# Reading a nanobody interface with Aec77 through its mutations

Our target is Aec77, from Gammaproteobacteria: MKVTRTDLHRCYSPISFTVIRTTTLTGIRCSTAHITETDNAWLYSLSHQTSDFGESEWIHFTGSGYLLRTDAWSYPVLRLKRLGLSKMFRRLVVTLIRRYGVSLIHLDASAECLPGLPTFNW

Our starting binder is this nanobody, numbered sequentially along its chain: EVQLVESGGGLVQPGRSLTLSCAASGFTISDQVMGWYRQAPGKQRELVAAIGPEGAPYADSVKGRFTISRDNAKNSIYLQMNSLRPEDTALYYCAAFEQLRFRRYWGQGTQVTVSS

The two are predicted to dock like this:
Amino acid sequence: MKVTRTDLHRCYSPISFTVIRTTTLTGIRCSTAHITETDNAWLYSLSHQTSDFGESEWIHFTGSGYLLRTDAWSYPVLRLKRLGLSKMFRRLVVTLIRRYGVSLIHLDASAECLPGLPTFNW
Amino acid sequence: EVQLVESGGGLVQPGRSLTLSCAASGFTISDQVMGWYRQAPGKQRELVAAIGPEGAPYADSVKGRFTISRDNAKNSIYLQMNSLRPEDTALYYCAAFEQLRFRRYWGQGTQVTVSS
Repeated sequence: MKVTRTDLHRCYSPISFTVIRTTTLTGIRCSTAHITETDNAWLYSLSHQTSDFGESEWIHFTGSGYLLRTDAWSYPVLRLKRLGLSKMFRRLVVTLIRRYGVSLIHLDASAECLPGLPTFNW
Repeated sequence: EVQLVESGGGLVQPGRSLTLSCAASGFTISDQVMGWYRQAPGKQRELVAAIGPEGAPYADSVKGRFTISRDNAKNSIYLQMNSLRPEDTALYYCAAFEQLRFRRYWGQGTQVTVSS
């Protein structure tokens, strides 16, 4: 099944997300204030790299943040550690998955902060 | 005008050390995230070290061998590269990251060649 591409073009993620699904994607949107400045530099760099063939695309730069797929790898926490992302970032991802059951995380500079989670002033 | 000027590259033998420098002008680096990228022939440019208020993370391939540092008085950052290997051969770029606009400023790069 396929999702109409026209409805997804403004997200600037046309390659992986043109899907009409039999499964429900559950996502959460929250502020980039929940990540450190150095993690933002790492995410930015990773989001601008081309993936090797055969690897799932896990991150998209949206112009004001990132879309992260939490189901792109069998071991997302280990993979994030090897990519250079901090313990605080890895805890954020685990917390969002466990607390909210999400498969998609939308970090956005204009989004609200979530209650009870650390923020960084930047 | 923002400028980043790298220096300190060269040809060195495996196992040796090299220190790269990056002088910044047009802005003050003191509270900024700064980083070192490298681009080997035929590969994508990759971030190898960054320094910011929260610390100094490193790519897995250089942990324990490379150290990034900052000297606010000289408005400069440095990359100490120890135990160099042939796979560290690359053009090394200094970068400043404008976080709220998601922009990066680049230097011209300095070549590091590790070869017998």

Every structure and outcome here is a computed prediction, and none is a lab measurement.

## Round 1: Pro57→Trp

My guess, going by the prediction, is that Pro57→Trp greatly weakens binding. In the starting design, our first reference, this CDR2 proline rests against Thr38 and Trp42 on a target helix. With tryptophan there, the nanobody has no convincing placement, perhaps because the large double ring cannot fit beside the helix. We keep the proline.

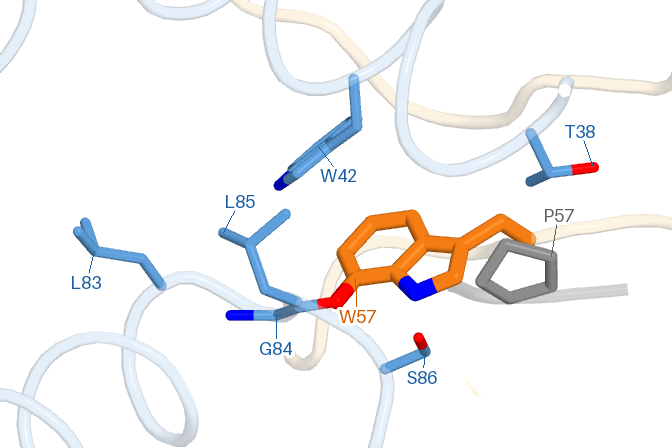
Pro57→Trp is shown near target Thr38, Trp42 and Gly84, with the old side chain gray, the new one orange and target residues blue. Each close-up shows one of several predicted models, with close polar atoms joined by dashes; the discussion ignores those that don't recur across predictions.

## Round 2: Gly52→Ser and Glu54→Asp

If we apply Gly52→Ser and Glu54→Asp, both in CDR2, binding is predicted to fall sharply. In the reference, binder Gly52 grazes target Thr38. Binder Glu54 lies against target Thr36 and Glu37 and hydrogen-bonds to the latter's backbone, despite their like charges. The variant cannot be placed reliably. Crowding by serine or the shorter reach of aspartate could be responsible, and we take neither forward.

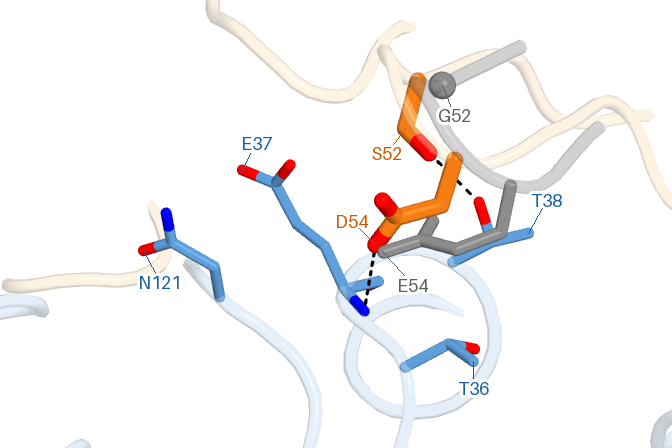
Gly52→Ser and Glu54→Asp appear with target Thr36, Glu37, Thr38 and Asn121.

## Round 3: Gly52→Ser and Glu54→Gly

Basically, pairing Gly52→Ser with Glu54→Gly pushes predicted binding far downward. Glycine removes the negative charge near target Glu37, but also the side chain that lies against target Thr36, and again no dependable complex emerges. The shared serine is a suspect, although we have not seen it alone. The reference stands.

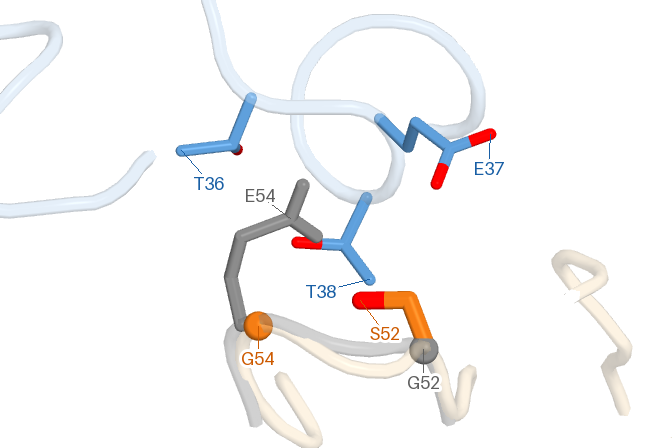
Gly52→Ser and Glu54→Gly are laid onto the reference pose beside target Thr36, Glu37 and Thr38.

## Round 4: Leu100→Arg

With Leu100→Arg in place, the target is predicted to be engaged better than by the reference. Both side chains at this CDR3 position lean on target Trp122, so the contacts alone don't explain the gain. Arginine may suit the spot because its flat, positive group pairs well with aromatic rings, and because Trp122 ends the target chain, where a negative carboxylate is expected. We carry Arg100 forward.

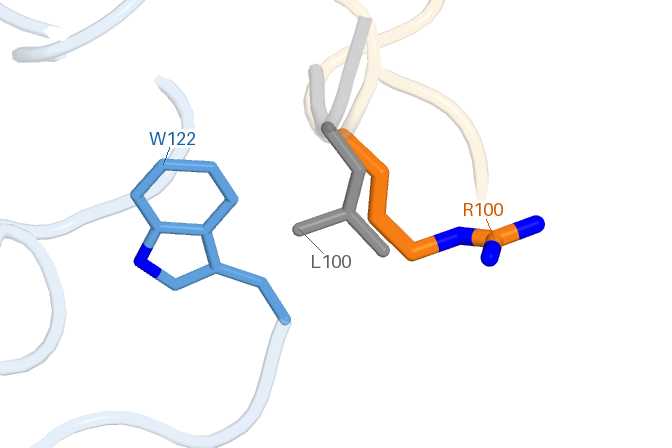
Leu100→Arg is shown beside target Trp122.

## Round 5: Val33→Pro

The Val33→Pro variant loses a great deal of predicted affinity. This CDR1 valine normally sits against target Glu37 and Thr38, and with proline the complex becomes uncertain. Proline restricts the backbone and lacks an amide hydrogen, so it may distort the part of the binder that meets the helix. Valine stays.

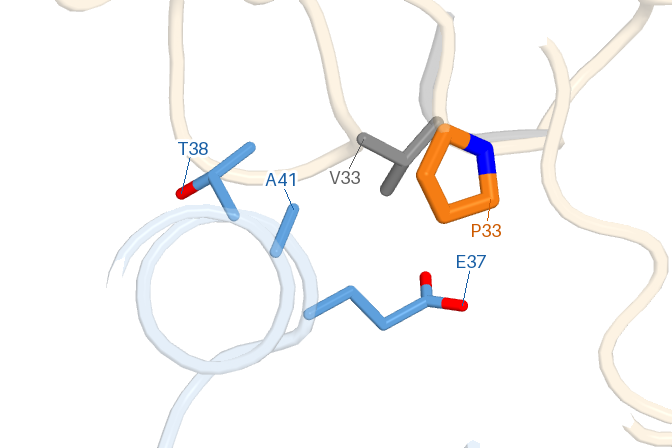
Val33→Pro is overlaid on the reference pose with target Glu37, Thr38 and Ala41.

## Round 6: Pro53→Ser

My reading of the prediction is that Pro53→Ser strengthens binding. The CDR2 proline only brushes target Glu37, whereas serine hydrogen-bonds to it through both backbone and side chain. That is a plausible source of the gain, since an amide and a hydroxyl offer a carboxylate the donors that proline lacks.

Elsewhere, binder Tyr37 gains a hydrogen bond to target Ser45, and binder Phe102 reaches target Ala109. Binder Glu54 and Gln99 stop packing against target Thr36 and Glu37, respectively. Ser53 joins Arg100 in the reference.

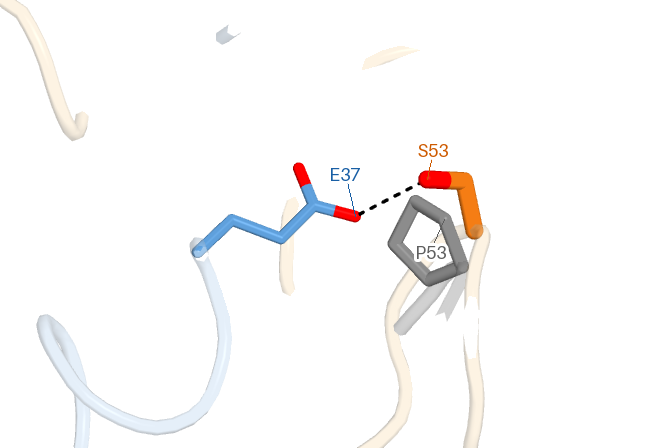
Pro53→Ser is shown next to target Glu37.

## Round 7: Arg104→Lys

If we make the CDR3 swap Arg104→Lys, binding is expected to drop steeply. Both residues are positive and both lie against target Tyr44, so the direct contact offers little explanation. Other contacts shift, including the loss of the hydrogen bond between binder Tyr37 and target Ser45. Possibly arginine's broad, flat tip suits the tyrosine ring better than lysine's compact amine. We keep arginine.

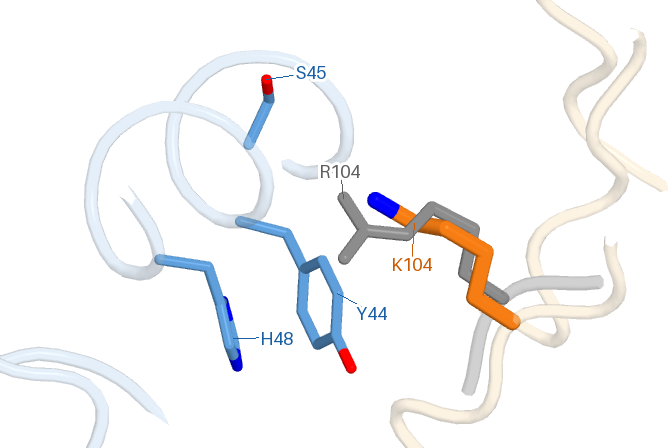
Arg104→Lys appears with target Tyr44, Ser45 and His48.

## Round 8: Val33→Tyr and Pro57→Ile

Together, Val33→Tyr and Pro57→Ile drive modelled binding a long way down. In the reference, both binder positions touch target Thr38, with the valine also meeting target Glu37 and the proline target Trp42. The variant has no trustworthy binding position. Extra bulk may hold the nanobody off the helix, but we cannot assign that to either mutation, and both are dropped.

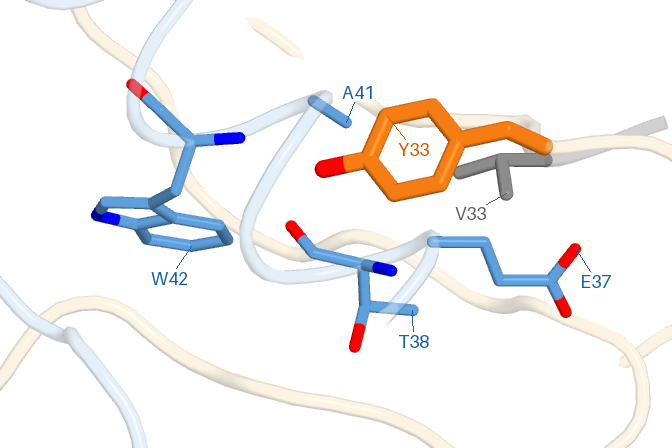
Val33→Tyr is laid onto the reference pose near target Glu37, Thr38, Ala41 and Trp42.

## Round 9: Phe102→Leu

With Phe102→Leu in place, predicted engagement is far worse than for the reference. This CDR3 phenylalanine nestles among target Tyr44, Phe61, Ser64, Gly65, Tyr66 and Ala109, and its backbone hydrogen-bonds to that Tyr44. Leucine still meets target Tyr44, Phe61 and Ser64, but loses the rest, including the hydrogen bond. Being hydrophobic seems insufficient in this aromatic pocket, where a ring reaches farther. Phenylalanine stays.

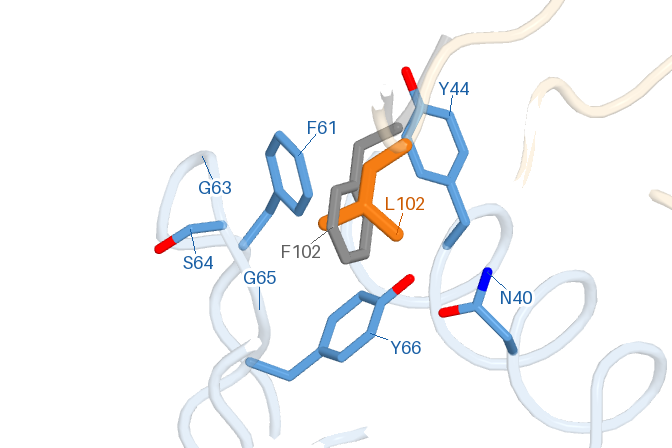
Phe102→Leu is shown among target residues including Tyr44, Phe61, Ser64 and Tyr66.

## Round 10: Gln99→Lys

The Gln99→Lys variant suffers a large loss of computed affinity. The CDR3 glutamine hydrogen-bonds to target Asn40 and the backbone of target Glu37, and rests on target Trp122. Lysine merely skims Glu37 and Trp122, and binder Ser53 loses its hydrogen bonds to Glu37 too. Although the charge looks complementary, the long side chain probably fits badly and unsettles its neighbours. The reference is unchanged.

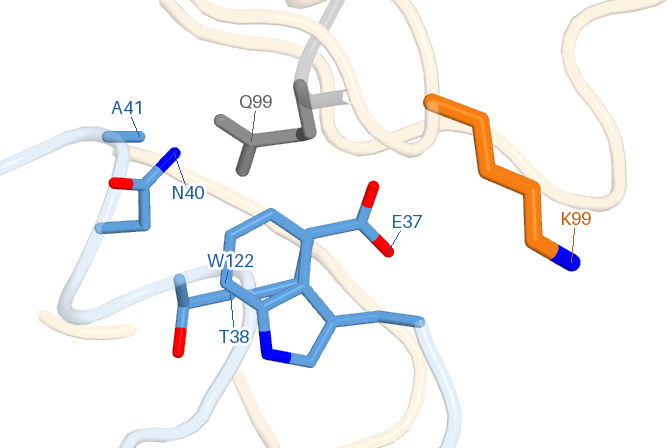
Gln99→Lys appears with target Glu37, Asn40 and Trp122.

## Round 11: Pro57→Val

My expectation from the modelling is that Pro57→Val weakens binding. Valine touches target Thr38 and Trp42 just as proline does, so the contacts leave the decline unexplained. Its branched side chain may sit less comfortably against the helix than proline's compact ring. We leave valine behind.

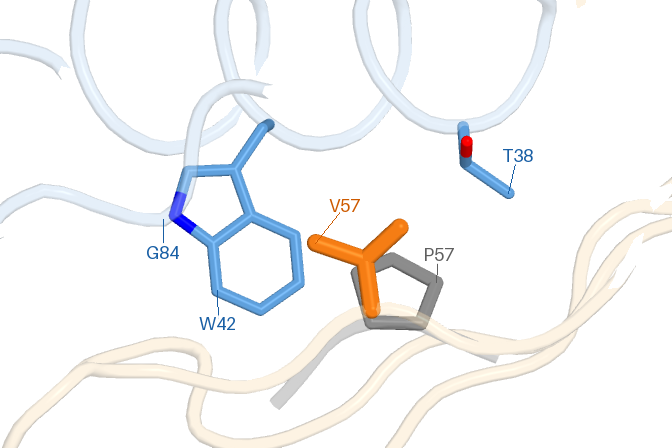
Pro57→Val is shown with target Thr38, Trp42 and Gly84.

## Round 12: Pro57→Gly

If Pro57→Gly is applied to the binder, predicted binding stays about flat. Glycine makes only glancing contact with target Thr38 and Trp42, giving up proline's packing at little apparent cost. This suggests that avoiding bulk here matters more than making contact. With no clear gain, the reference keeps proline.

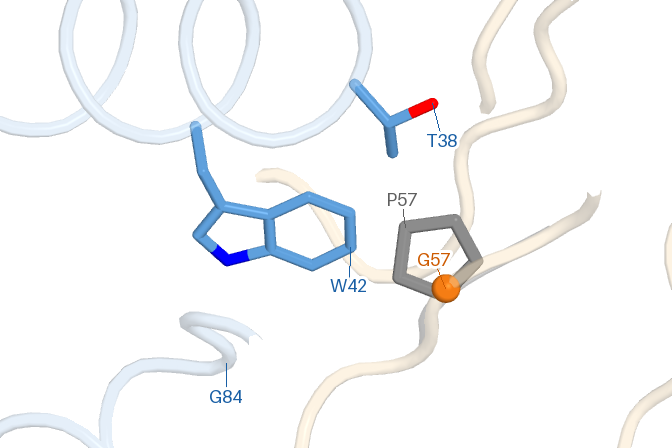
Pro57→Gly is shown with target Thr38, Trp42 and Gly84.

## Round 13: Pro57→Gly and Gln99→Ala

Basically, combining Pro57→Gly with Gln99→Ala pushes predicted binding upward. Binder Gly57 just grazes target Trp42. Binder Ala99 gives up glutamine's side-chain hydrogen bonds, but tucks against target Glu37 and Trp122 and bonds to target Asn40 through its own backbone. Binder Val33 now reaches target Ala41 and binder Asp60 meets target Arg82, while binder Tyr37 loses its hydrogen bond to target Ser45 and binder Phe102 leaves target Ala109.

Since glycine alone changes little, alanine probably supplies the gain, perhaps by letting CDR3 settle closer, though it may need the glycine alongside it. Both mutations enter the reference.

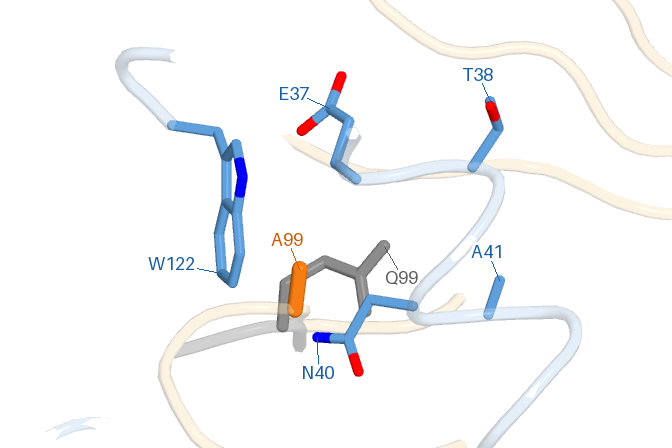
Gln99→Ala appears with target Glu37, Asn40, Ala41 and Trp122.

## Round 14: Val33→Lys

With Val33→Lys in place, the target is expected to be held far less well than by the reference. Valine sits against target Glu37, Thr38 and Ala41, whereas the lysine variant finds no credible placement. A long, charged side chain may be too costly to bury here, even with a glutamate nearby. We retain valine.

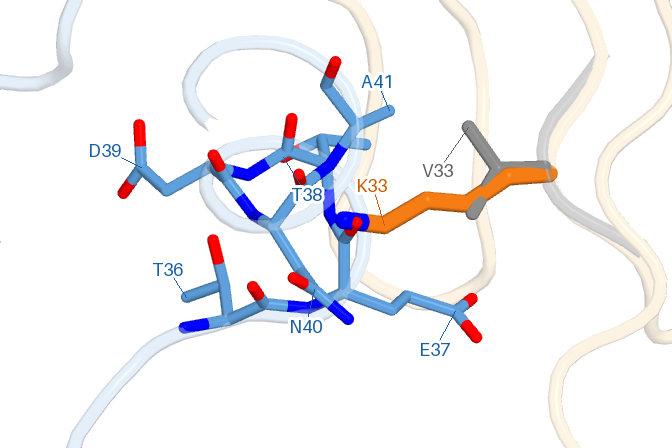
Val33→Lys is overlaid on the reference pose beside target residues Thr36 through Ala41.

## Round 15: Phe102→Asn

The Phe102→Asn variant gives up much of its predicted affinity. Asparagine keeps the backbone hydrogen bond to target Tyr44, still touches that residue and target Phe61, and adds a hydrogen bond to target Asn40. But it no longer reaches target Ser64, Gly65 or Tyr66, and binder Ser53 loses its bonds to target Glu37. A new polar contact apparently cannot replace a ring that fills the pocket, so we keep phenylalanine.

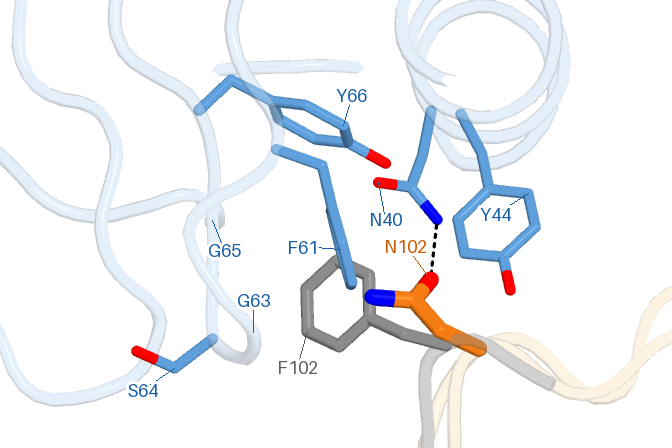
Phe102→Asn is shown among target residues including Asn40, Tyr44, Phe61 and Tyr66.

## Round 16: Glu54→Gly

My guess from the computed result is that Glu54→Gly weakens binding. The glutamate rests on target Thr36, while glycine makes no lasting contact, and binder Phe102 also slips away from target Asn40. Lost packing or a looser loop may outweigh the relief of repulsion from target Glu37. Glutamate stays.

This decline is milder than in round 3, which adds to the suspicion of Gly52→Ser, although the reference has changed in between.

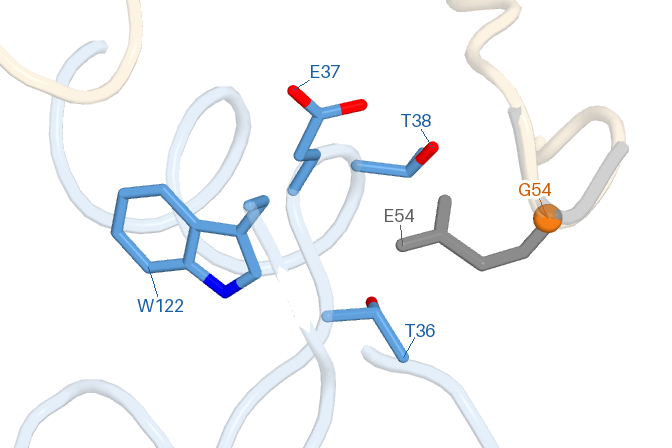
Glu54→Gly appears with target Thr36, Glu37, Thr38 and Trp122.

## The design with Pro53→Ser, Pro57→Gly, Gln99→Ala and Leu100→Arg

The best design of the series comes from round 13. It is predicted to bind far better than the start, and its interface is modelled with confidence.

Here is its sequence: EVQLVESGGGLVQPGRSLTLSCAASGFTISDQVMGWYRQAPGKQRELVAAIGSEGAGYADSVKGRFTISRDNAKNSIYLQMNSLRPEDTALYYCAAFEARRFRRYWGQGTQVTVSS

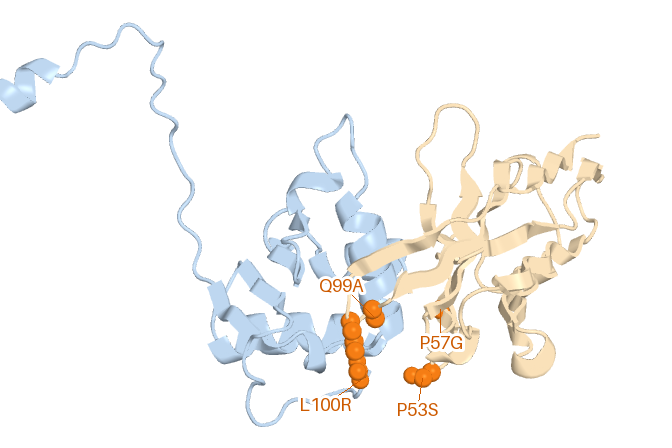
The whole complex shows the target in pale blue and the binder in pale orange, with side chains that differ from the start as orange spheres.

## What Aec77 wants from a binder

The predictions favor a binder that lies closely along the target's helical face from Glu37 to Ser45, with CDR3 reaching into the neighbouring aromatic pocket. There they favor phenylalanine at binder position 102, among target Tyr44, Phe61 and Tyr66. They also favor arginine at 104 against target Tyr44, and at 100 against target Trp122, whose backbone it hydrogen-bonds in the final model.

Around target Glu37, the preferred binder residues are compact: valine at 33, a hydrogen-bonding serine at 53, and alanine at 99, tested only alongside Gly57. Position 57 accepts proline or glycine. Binder Glu54 is worth keeping despite its charge, and glycine is the cautious choice at 52. The binder's framework adds contacts, with Tyr37 and Leu47 on the helix and Gln44 at target Gln49 and Thr50, though no mutation tests their importance.

The predictions disfavor bulky or branched residues at binder position 57, proline at 33, smaller nonaromatic residues at 102, and lysine at 33, 99 or 104. Near target Glu37 especially, they appear to reward close fit and well-placed hydrogen bonds more than simple charge matching.